# A helical minibinder against a bacterial STAS/SEC14 domain-containing protein

This site on a bacterial STAS/SEC14 domain-containing protein poses a problem of shape and grease. Its mostly helical surface presents tryptophans, leucines and other nonpolar side chains, with a few charges among them. A binder has to cover that uneven surface while keeping its own helices intact and giving polar groups either a partner or access to water.

Target sequence: MIEIMPETAGKTLVVKAKGMLTSEDYEKIFIPQLKQLIDQFGKIRVLLYLDENFTGWELDAAWDDALFGLQHRHDFEKVAVVSDQQWVAWATKVGSYFMDGQVATYKISEFQNAITWIKG

Starting binder, 69 residues in three helices: QNIREIFVREIKRIIEKLIKYRKKHDDEEEDEEDEEEEERLFMELVFLAKVGGPYLNNEELDEIFKLLQ

Structure prediction before any mutation:
């Protein structure tokens, strides 16, 4: 399940993920919001807050994420991933090696630092 | 355990190929076919990281990450 957070403003999309991210979450919520902001601003910023109960991506959602990321790898100015899970931080770092924009990871206790960074 | 070893092996294989394509790009020798292959490998890497990552321990993650340094 995905939820758009109130910190969302301008070219910055802030979303929260709970449990498993599904292809429905991506196709009906996340991707449409990303496309709208990209169309409006060109380069955008995204903060992904992964809830304590976040368990991963459904297979179709992982594929949707990879495809969208590839198609738009030049359209992300800043990406922040907030999670206490070590494998998430690692996967983010691996993915960032081949992306244009700035990518950072934060612990859940550092959420406000992530907000300050993504809007700065 | 065999599934974890397969994930680690495939992720490492993809990373090693991507590093070669990135060097080719930095040397300005990359053509359109190279870019398409690089894009496919990147997509596969992101996919494998997201579906395989929850099953890997910190030692396996560190092993993979050393290839990027």
């Amino acid at each position: 399940m995905i939820e758009i957070m109130p910190e969302t403003a301008g070219k910055t999309l802030v979303v929260k993920a709970k449990g498993m991210l599904t292809s429905e979450d991506y196709e009906k919520i996340f991707i449409p919001q990303l496309k709208q902001l990209i169309d409006q601003f060109g380069k955008i910023r995204v903060l992904l807050y992964l809830d304590e109960n976040f368990t991963g991506w459904e297979l179709d959602a992982a594929w949707d994420d990879a495809l969208f990321g590839l198609q738009h790898r030049h359209d992300f100015e800043k990406v922040a991933v907030v999670s206490d899970q070590q494998w998430v931080a690692w996967a983010t770092k691996v993915g960032s090696y081949f992306m244009d924009g700035q990518v950072a990871t934060y612990k859940i206790s550092e959420f406000q630092n992530a907000i300050t960074w993504i809007k700065g | 355990q065999n599934i974890r070893e397969i994930f680690v092996r495939e992720i490492k294989r993809i990373i090693e190929k991507l590093i070669k394509y990135r060097k080719k790009h930095d040397d300005e020798e990359e053509d359109e076919e190279d870019e398409e292959e690089e894009e496919r490998l990147f997509m596969e890497l992101v996919f494998l990281a997201k579906v395989g990552g929850p099953y890997l321990n910190n030692e396996e993650l560190d092993e993979i990450f050393k290839l990027l340094q």

All structures and outcomes here are computed, with each verdict coming from a prediction of the interface and none from an experiment. Each step makes one substitution in the binder and is compared with the working design, the best one up to that point.

## Helices 2 and 3 against the target's helical face

The first step, F65L, replaces a helix 3 phenylalanine that lies against the target's Trp90 and Lys93. Predicted engagement of the target improves, and the substitution is kept. Leucine holds both contacts, and the binder's Leu56 now reaches Trp90 too. The smaller side chain may let its neighbours settle more closely around the indole.

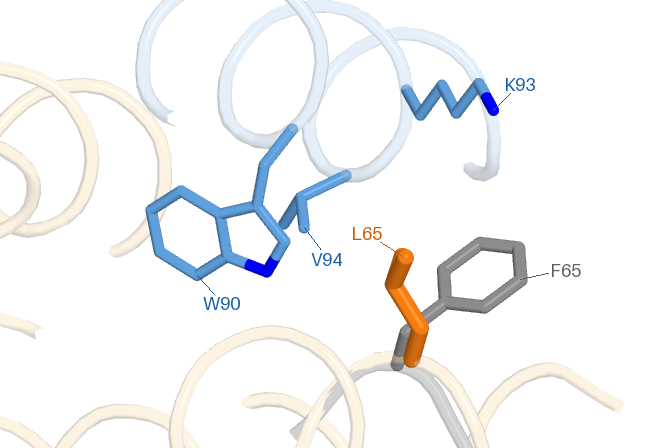
F65L beside target Trp90, Lys93 and Val94, with the old side chain in gray, the new one in orange and target residues in blue. Each close-up shows one of several predicted models, with close polar atoms joined by dashes; some don't hold up in repeat predictions, and the text doesn't count them.

On helix 2, M43I changes a methionine nestled among the target's Trp63, Ala66, Leu67 and Leu70. In the prediction this seems to help binding, so it joins the working design. Isoleucine touches the same residues, although binder Ile11 loses target Trp90. A compact, less flexible side chain plausibly fills this nonpolar patch at a lower entropic cost.

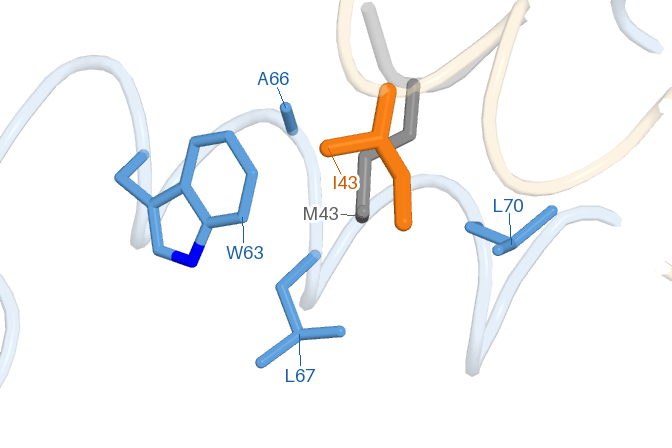
M43I among target Trp63, Ala66, Leu67 and Leu70.

A turn earlier, E39T replaces a glutamate that rests on target Leu70 and forms a salt bridge with target Arg73. The model suggests that affinity ends up far lower, and glutamate stays. Threonine keeps Leu70 but loses the bridge, while binder residues 42, 43 and 45 each give up a contact. That spread suggests a disturbed helix, perhaps because threonine branches at the beta carbon, close to the backbone.

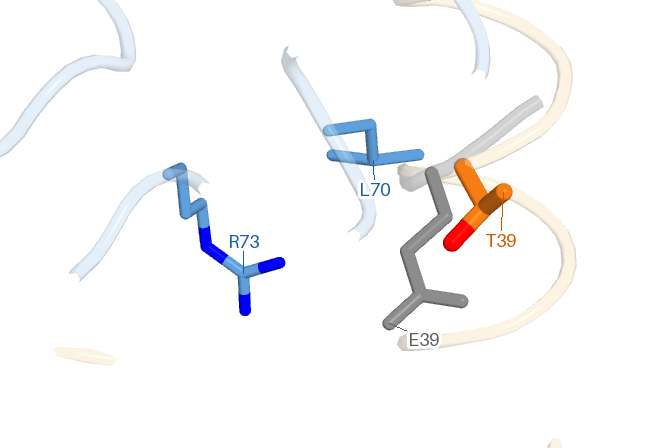
E39T with target Leu70 and Arg73.

L61I alters a helix 3 leucine that touches target Trp87 and Trp90 and hydrogen-bonds to Trp90 through its backbone. Predicted engagement is sharply reduced, and the substitution is dropped. Isoleucine still meets both tryptophans, but the hydrogen bond goes, as do contacts from binder Arg22 and Leu68 to target Phe98. Moving the branch nearer the main chain probably spoils the close approach to Trp90.

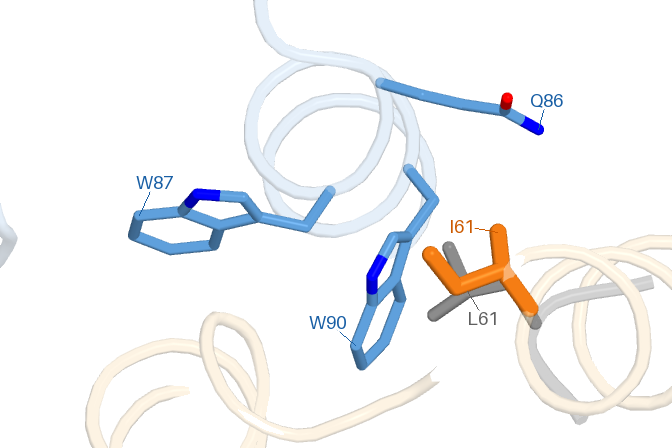
L61I with target Gln86, Trp87 and Trp90.

I64Y changes another binder residue that leans on target Trp90. This seems to hurt modelled binding, so isoleucine stays. Tyrosine finds no lasting partner on the target, and despite some new contacts nearby, the backbone hydrogen bond from binder residue 61 is lost. Its hydroxyl-tipped ring may be hard to accommodate in this nonpolar spot.

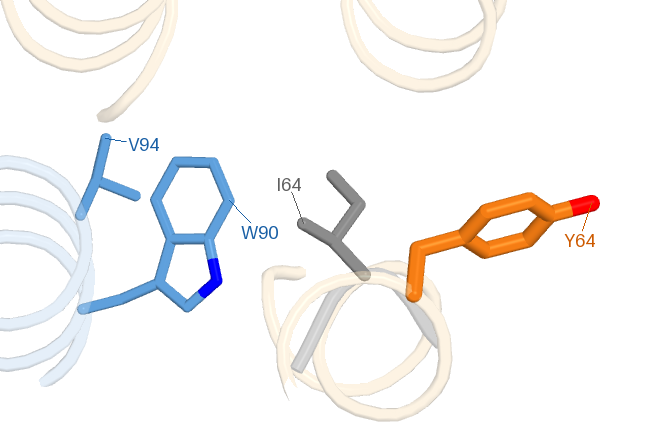
I64Y near target Trp90 and Val94.

N58A removes a helix 3 amide that hydrogen-bonds to target Gln86. The model leaves affinity about where it was, and the working design is unchanged. Alanine only grazes Gln86, which binder Leu61 now touches. The hydrogen bond is probably worth little, since water can satisfy both partners.

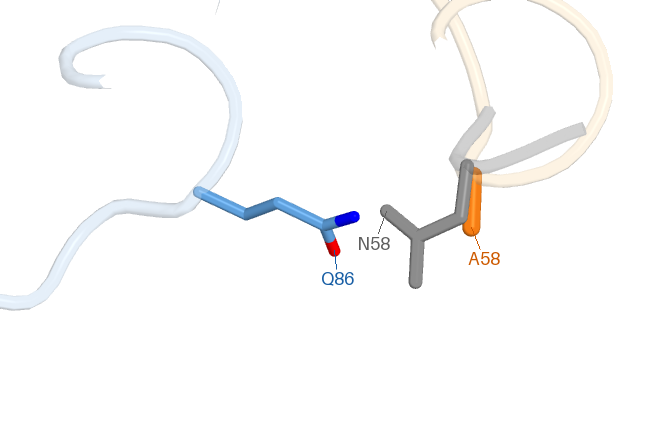
N58A beside target Gln86.

## The middle and flanks of the interface

A49L enlarges a helix 2 alanine that sits against target Trp90 and Ala91. Predicted engagement falls steeply, and alanine is retained. Leucine touches Ala91 and Val94 but no longer Trp90. The likely reading is that the helices approach too closely here for much more than a methyl group.

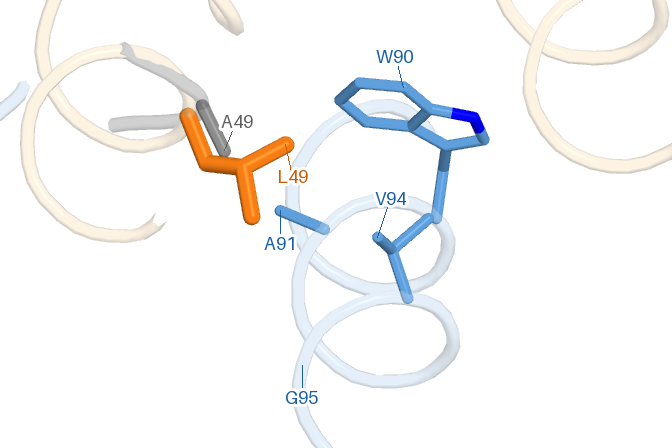
A49L with target Trp90, Ala91, Val94 and Gly95.

On helix 1, I19R replaces an isoleucine that only brushes target Phe98. It seems to hurt binding in the model and is set aside. Arginine makes no persistent contact with the target, binder Glu39 loses its bridge to target Arg73, and binder Leu68 leaves Phe98. The isoleucine may matter mainly for holding the binder's own helices in place.

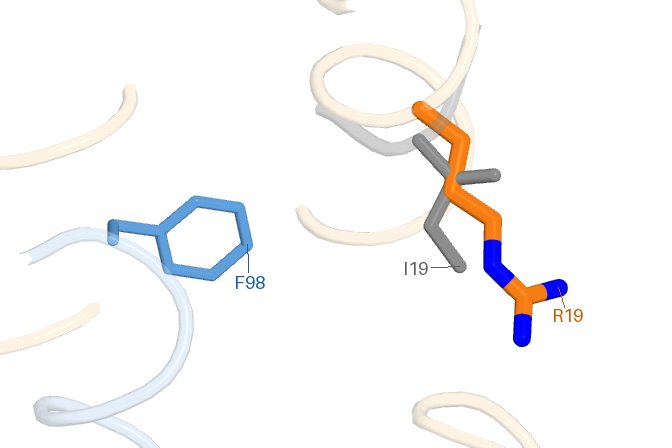
I19R near target Phe98.

E39S returns to the glutamate that touches target Leu70 and pairs with target Arg73. The model suggests essentially unchanged affinity, and the working design keeps glutamate. Serine retains Leu70 without the salt bridge, so the bridge looks dispensable. Threonine's large penalty is then better attributed to its extra, branching methyl than to the missing charge.

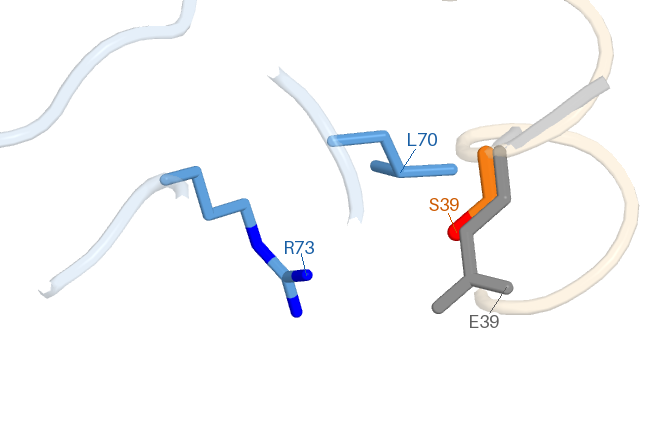
E39S with target Leu70 and Arg73.

K50M changes a helix 2 lysine that lies along target Trp57 and forms a salt bridge with target Asp65. Predicted engagement is much reduced, so lysine stays. Methionine touches both residues and adds target Ala62, but it cannot pair with the carboxylate. Covering Asp65 without offering a countercharge is probably what costs so much.

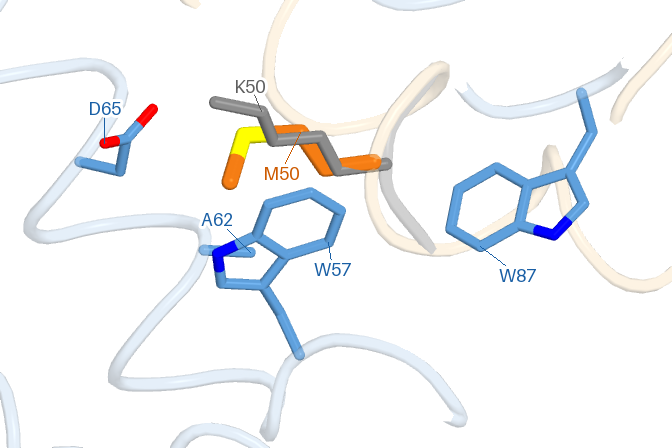
K50M with target Trp57, Ala62, Asp65 and Trp87.

## Around the target's Trp90 and Phe98

L61K revisits the leucine that contacts target Trp87 and Trp90, with its backbone hydrogen-bonded to the latter. This seems to help predicted binding and is carried forward. Lysine gives up Trp87 but keeps both the contact and the hydrogen bond with Trp90. Its unbranched chain can presumably lie along the indole with the charge in water, without the crowding inferred for isoleucine.

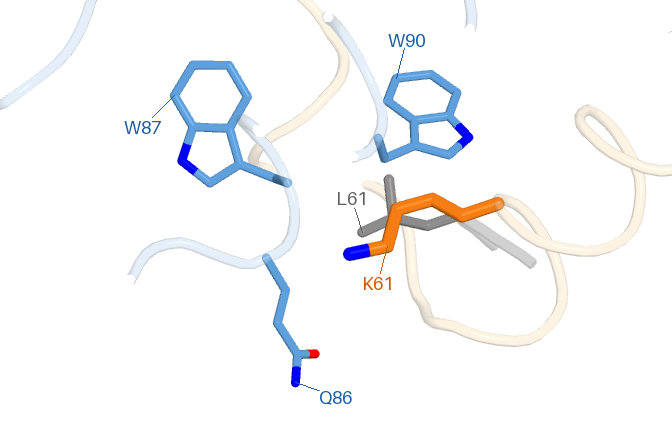
L61K with target Gln86, Trp87 and Trp90.

R22I replaces a helix 1 arginine that rests on target Tyr97 and hydrogen-bonds to its backbone. The model suggests lower affinity, and arginine is kept. Isoleucine touches target Phe98 instead, apparently a poor trade for the reach and hydrogen bonding of arginine.

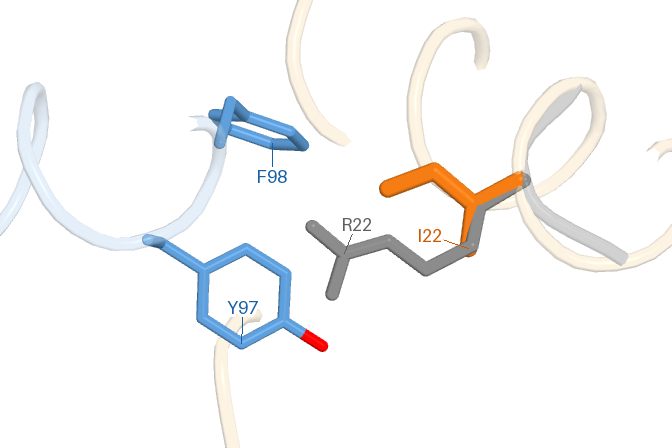
R22I with target Tyr97 and Phe98.

K61R exchanges the new lysine, which lies on target Trp90 and keeps the backbone hydrogen bond, for the other long cation. Predicted engagement is comparable, and lysine remains. Arginine preserves both interactions and regains target Trp87 to no evident benefit. Either flexible, positively charged chain appears to suit the position.

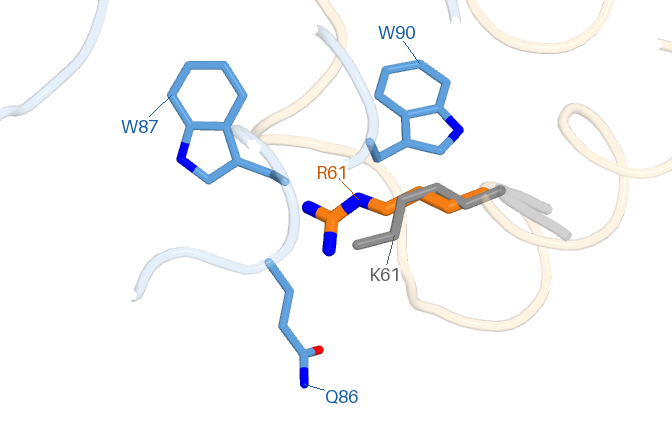
K61R with target Gln86, Trp87 and Trp90.

L18A trims a helix 1 leucine that contacts target Phe98. In the model this seems to hurt binding, so it is not adopted. Alanine still touches the ring, and binder Phe42 picks up target Gly69, so no lost partner explains the result. A methyl group may simply bury less of Phe98 or support the bundle less well.

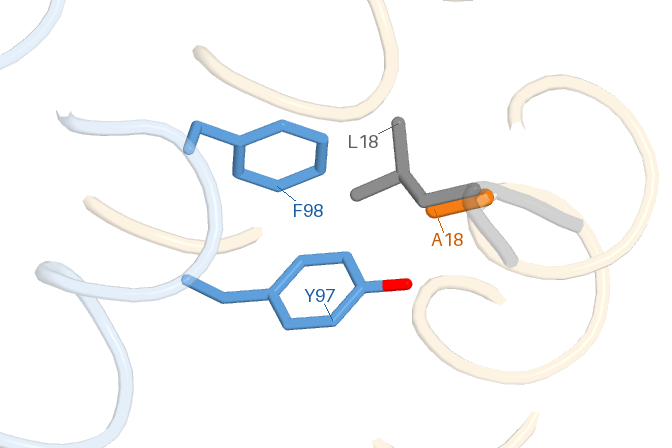
L18A with target Tyr97 and Phe98.

## Along helix 2 and across to helix 3

E39V changes the glutamate that, in the current working design, touches target Leu70 without bridging to Arg73. The model suggests far lower affinity, and glutamate again stays. Valine keeps the Leu70 contact, so the contacts offer little explanation. The series is more telling: threonine and valine both fare badly while serine is tolerated, which points to beta branching.

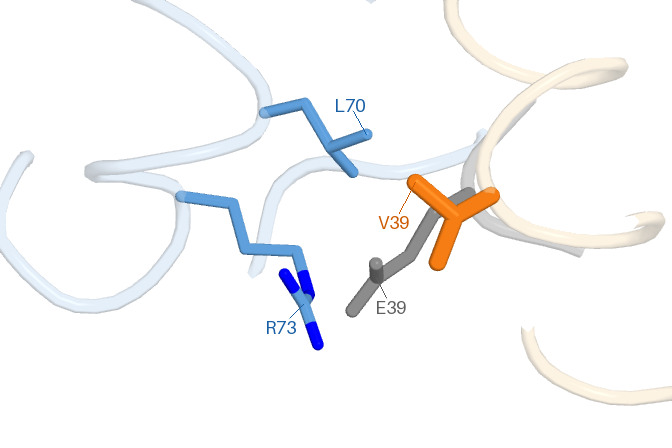
E39V with target Leu70 and Arg73.

F47K replaces a phenylalanine set against target Leu59, Ala62 and Trp63. Predicted engagement drops heavily, and the substitution is discarded. Lysine holds none of those contacts, and neighbouring binder Ile43 loses target Ala66. A new salt bridge from binder Glu38 to target Arg73 does not make up for it. This patch probably needs a broad nonpolar surface to cover it.

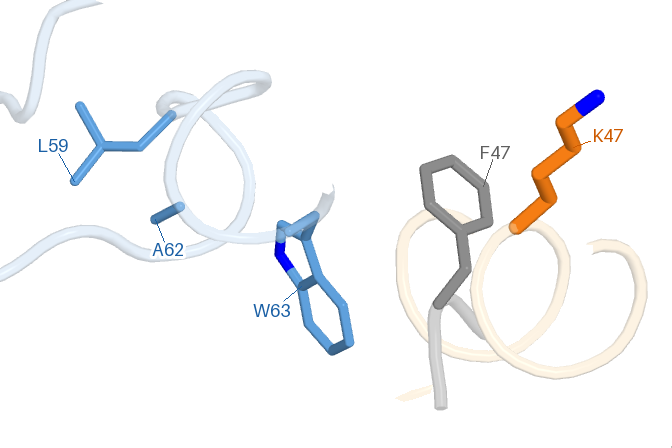
F47K with target Leu59, Ala62 and Trp63.

F42K makes the same exchange at a phenylalanine touching target Leu70, Phe98 and Met99. It seems to help modelled binding and enters the working design. Lysine keeps Leu70 and Phe98, though it loses Met99 and brings its charge near target Arg73. Binder Glu44 gains target Trp63 and binder Val46 gains Phe98, while binder Arg22 no longer rests on target Tyr97. Perhaps the slimmer chain lets helix 2 seat better, enough to outweigh any repulsion.

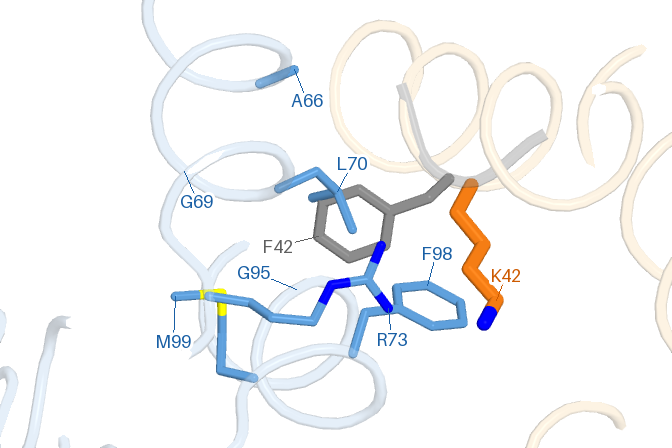
F42K with target Ala66, Gly69, Leu70, Arg73, Gly95, Phe98 and Met99.

Back on helix 3, I64F replaces the isoleucine against target Trp90. The model puts affinity about where it was, and isoleucine is retained. Phenylalanine maintains that contact, while binder Leu65 gains target Val94 and binder Leu18 loses target Phe98. Since a ring fits, tyrosine's trouble may have been its hydroxyl, although it was tried in an earlier working design.

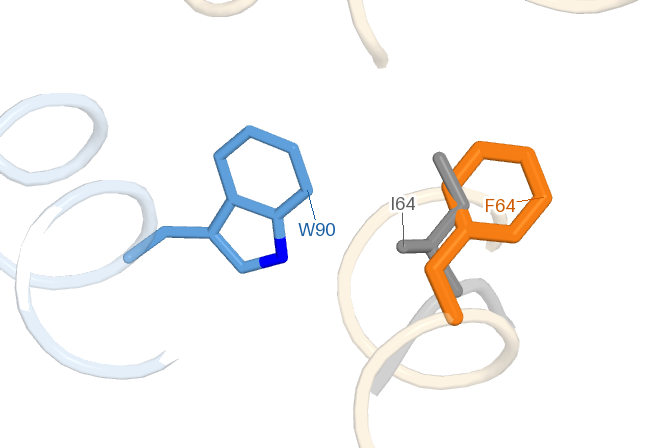
I64F beside target Trp90.

K50L replaces the lysine that runs along target Trp57 and pairs with target Asp65. Predicted engagement is greatly reduced, and lysine stays. The binder shifts to a different pose, with Leu50 touching target Val81 and Ala91 and hydrogen-bonding to Trp57 through the backbone. Binder Glu39 and Lys42 lose target Arg73 and Leu70, respectively. As with methionine, the missing charge is the likely cause, and the salt bridge may also help fix the binder's register.

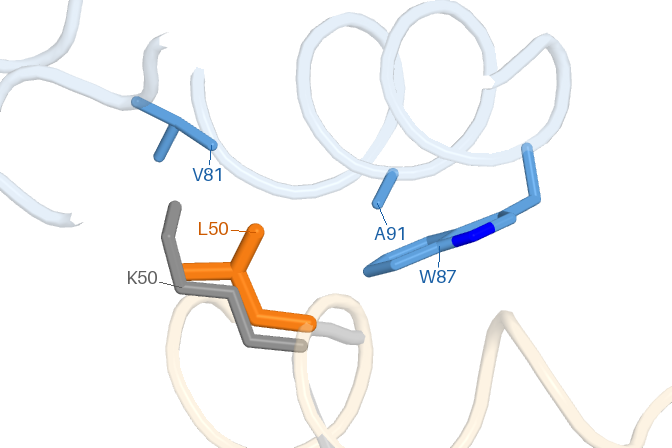
K50L with target Val81, Trp87 and Ala91, the old binder overlaid on the new pose.

## The complex as a whole

The best design carries F42K + M43I + L61K + F65L. It is predicted to bind far better than the starting design, and its interface is modelled with confidence.

Final sequence: QNIREIFVREIKRIIEKLIKYRKKHDDEEEDEEDEEEEERLKIELVFLAKVGGPYLNNEEKDEILKLLQ

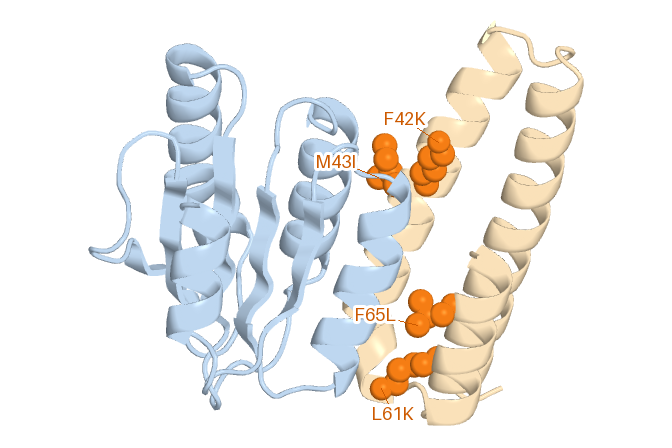
The whole final complex, with the target in pale blue, the binder in pale orange and side chains that differ from the start as orange spheres.

## What this target wants from a binder

The predictions favor an interface carried by the binder's helix 2. Ile43 and Phe47 supply nonpolar cover around the target's Trp63, Ala49 stays small against the target's Trp90 and Ala91, and Lys50 offers a positive charge to the target's Asp65. Position 42 does better with lysine than with phenylalanine.

On helix 3, the models favor surrounding the target's Trp90 with lysine or arginine at 61, isoleucine or phenylalanine at 64, and leucine at 65, while preserving the backbone hydrogen bond from 61. On helix 1 they prefer Leu18, Ile19 and Arg22, near the target's Tyr97 and Phe98, to the alternatives tried. The polar contacts from binder positions 39 and 58 appear optional.

The largest predicted penalties mark what to avoid: beta branching at 39 or 61, lysine in place of the ring at 47, bulk at 49, and a nonpolar replacement for the lysine at 50.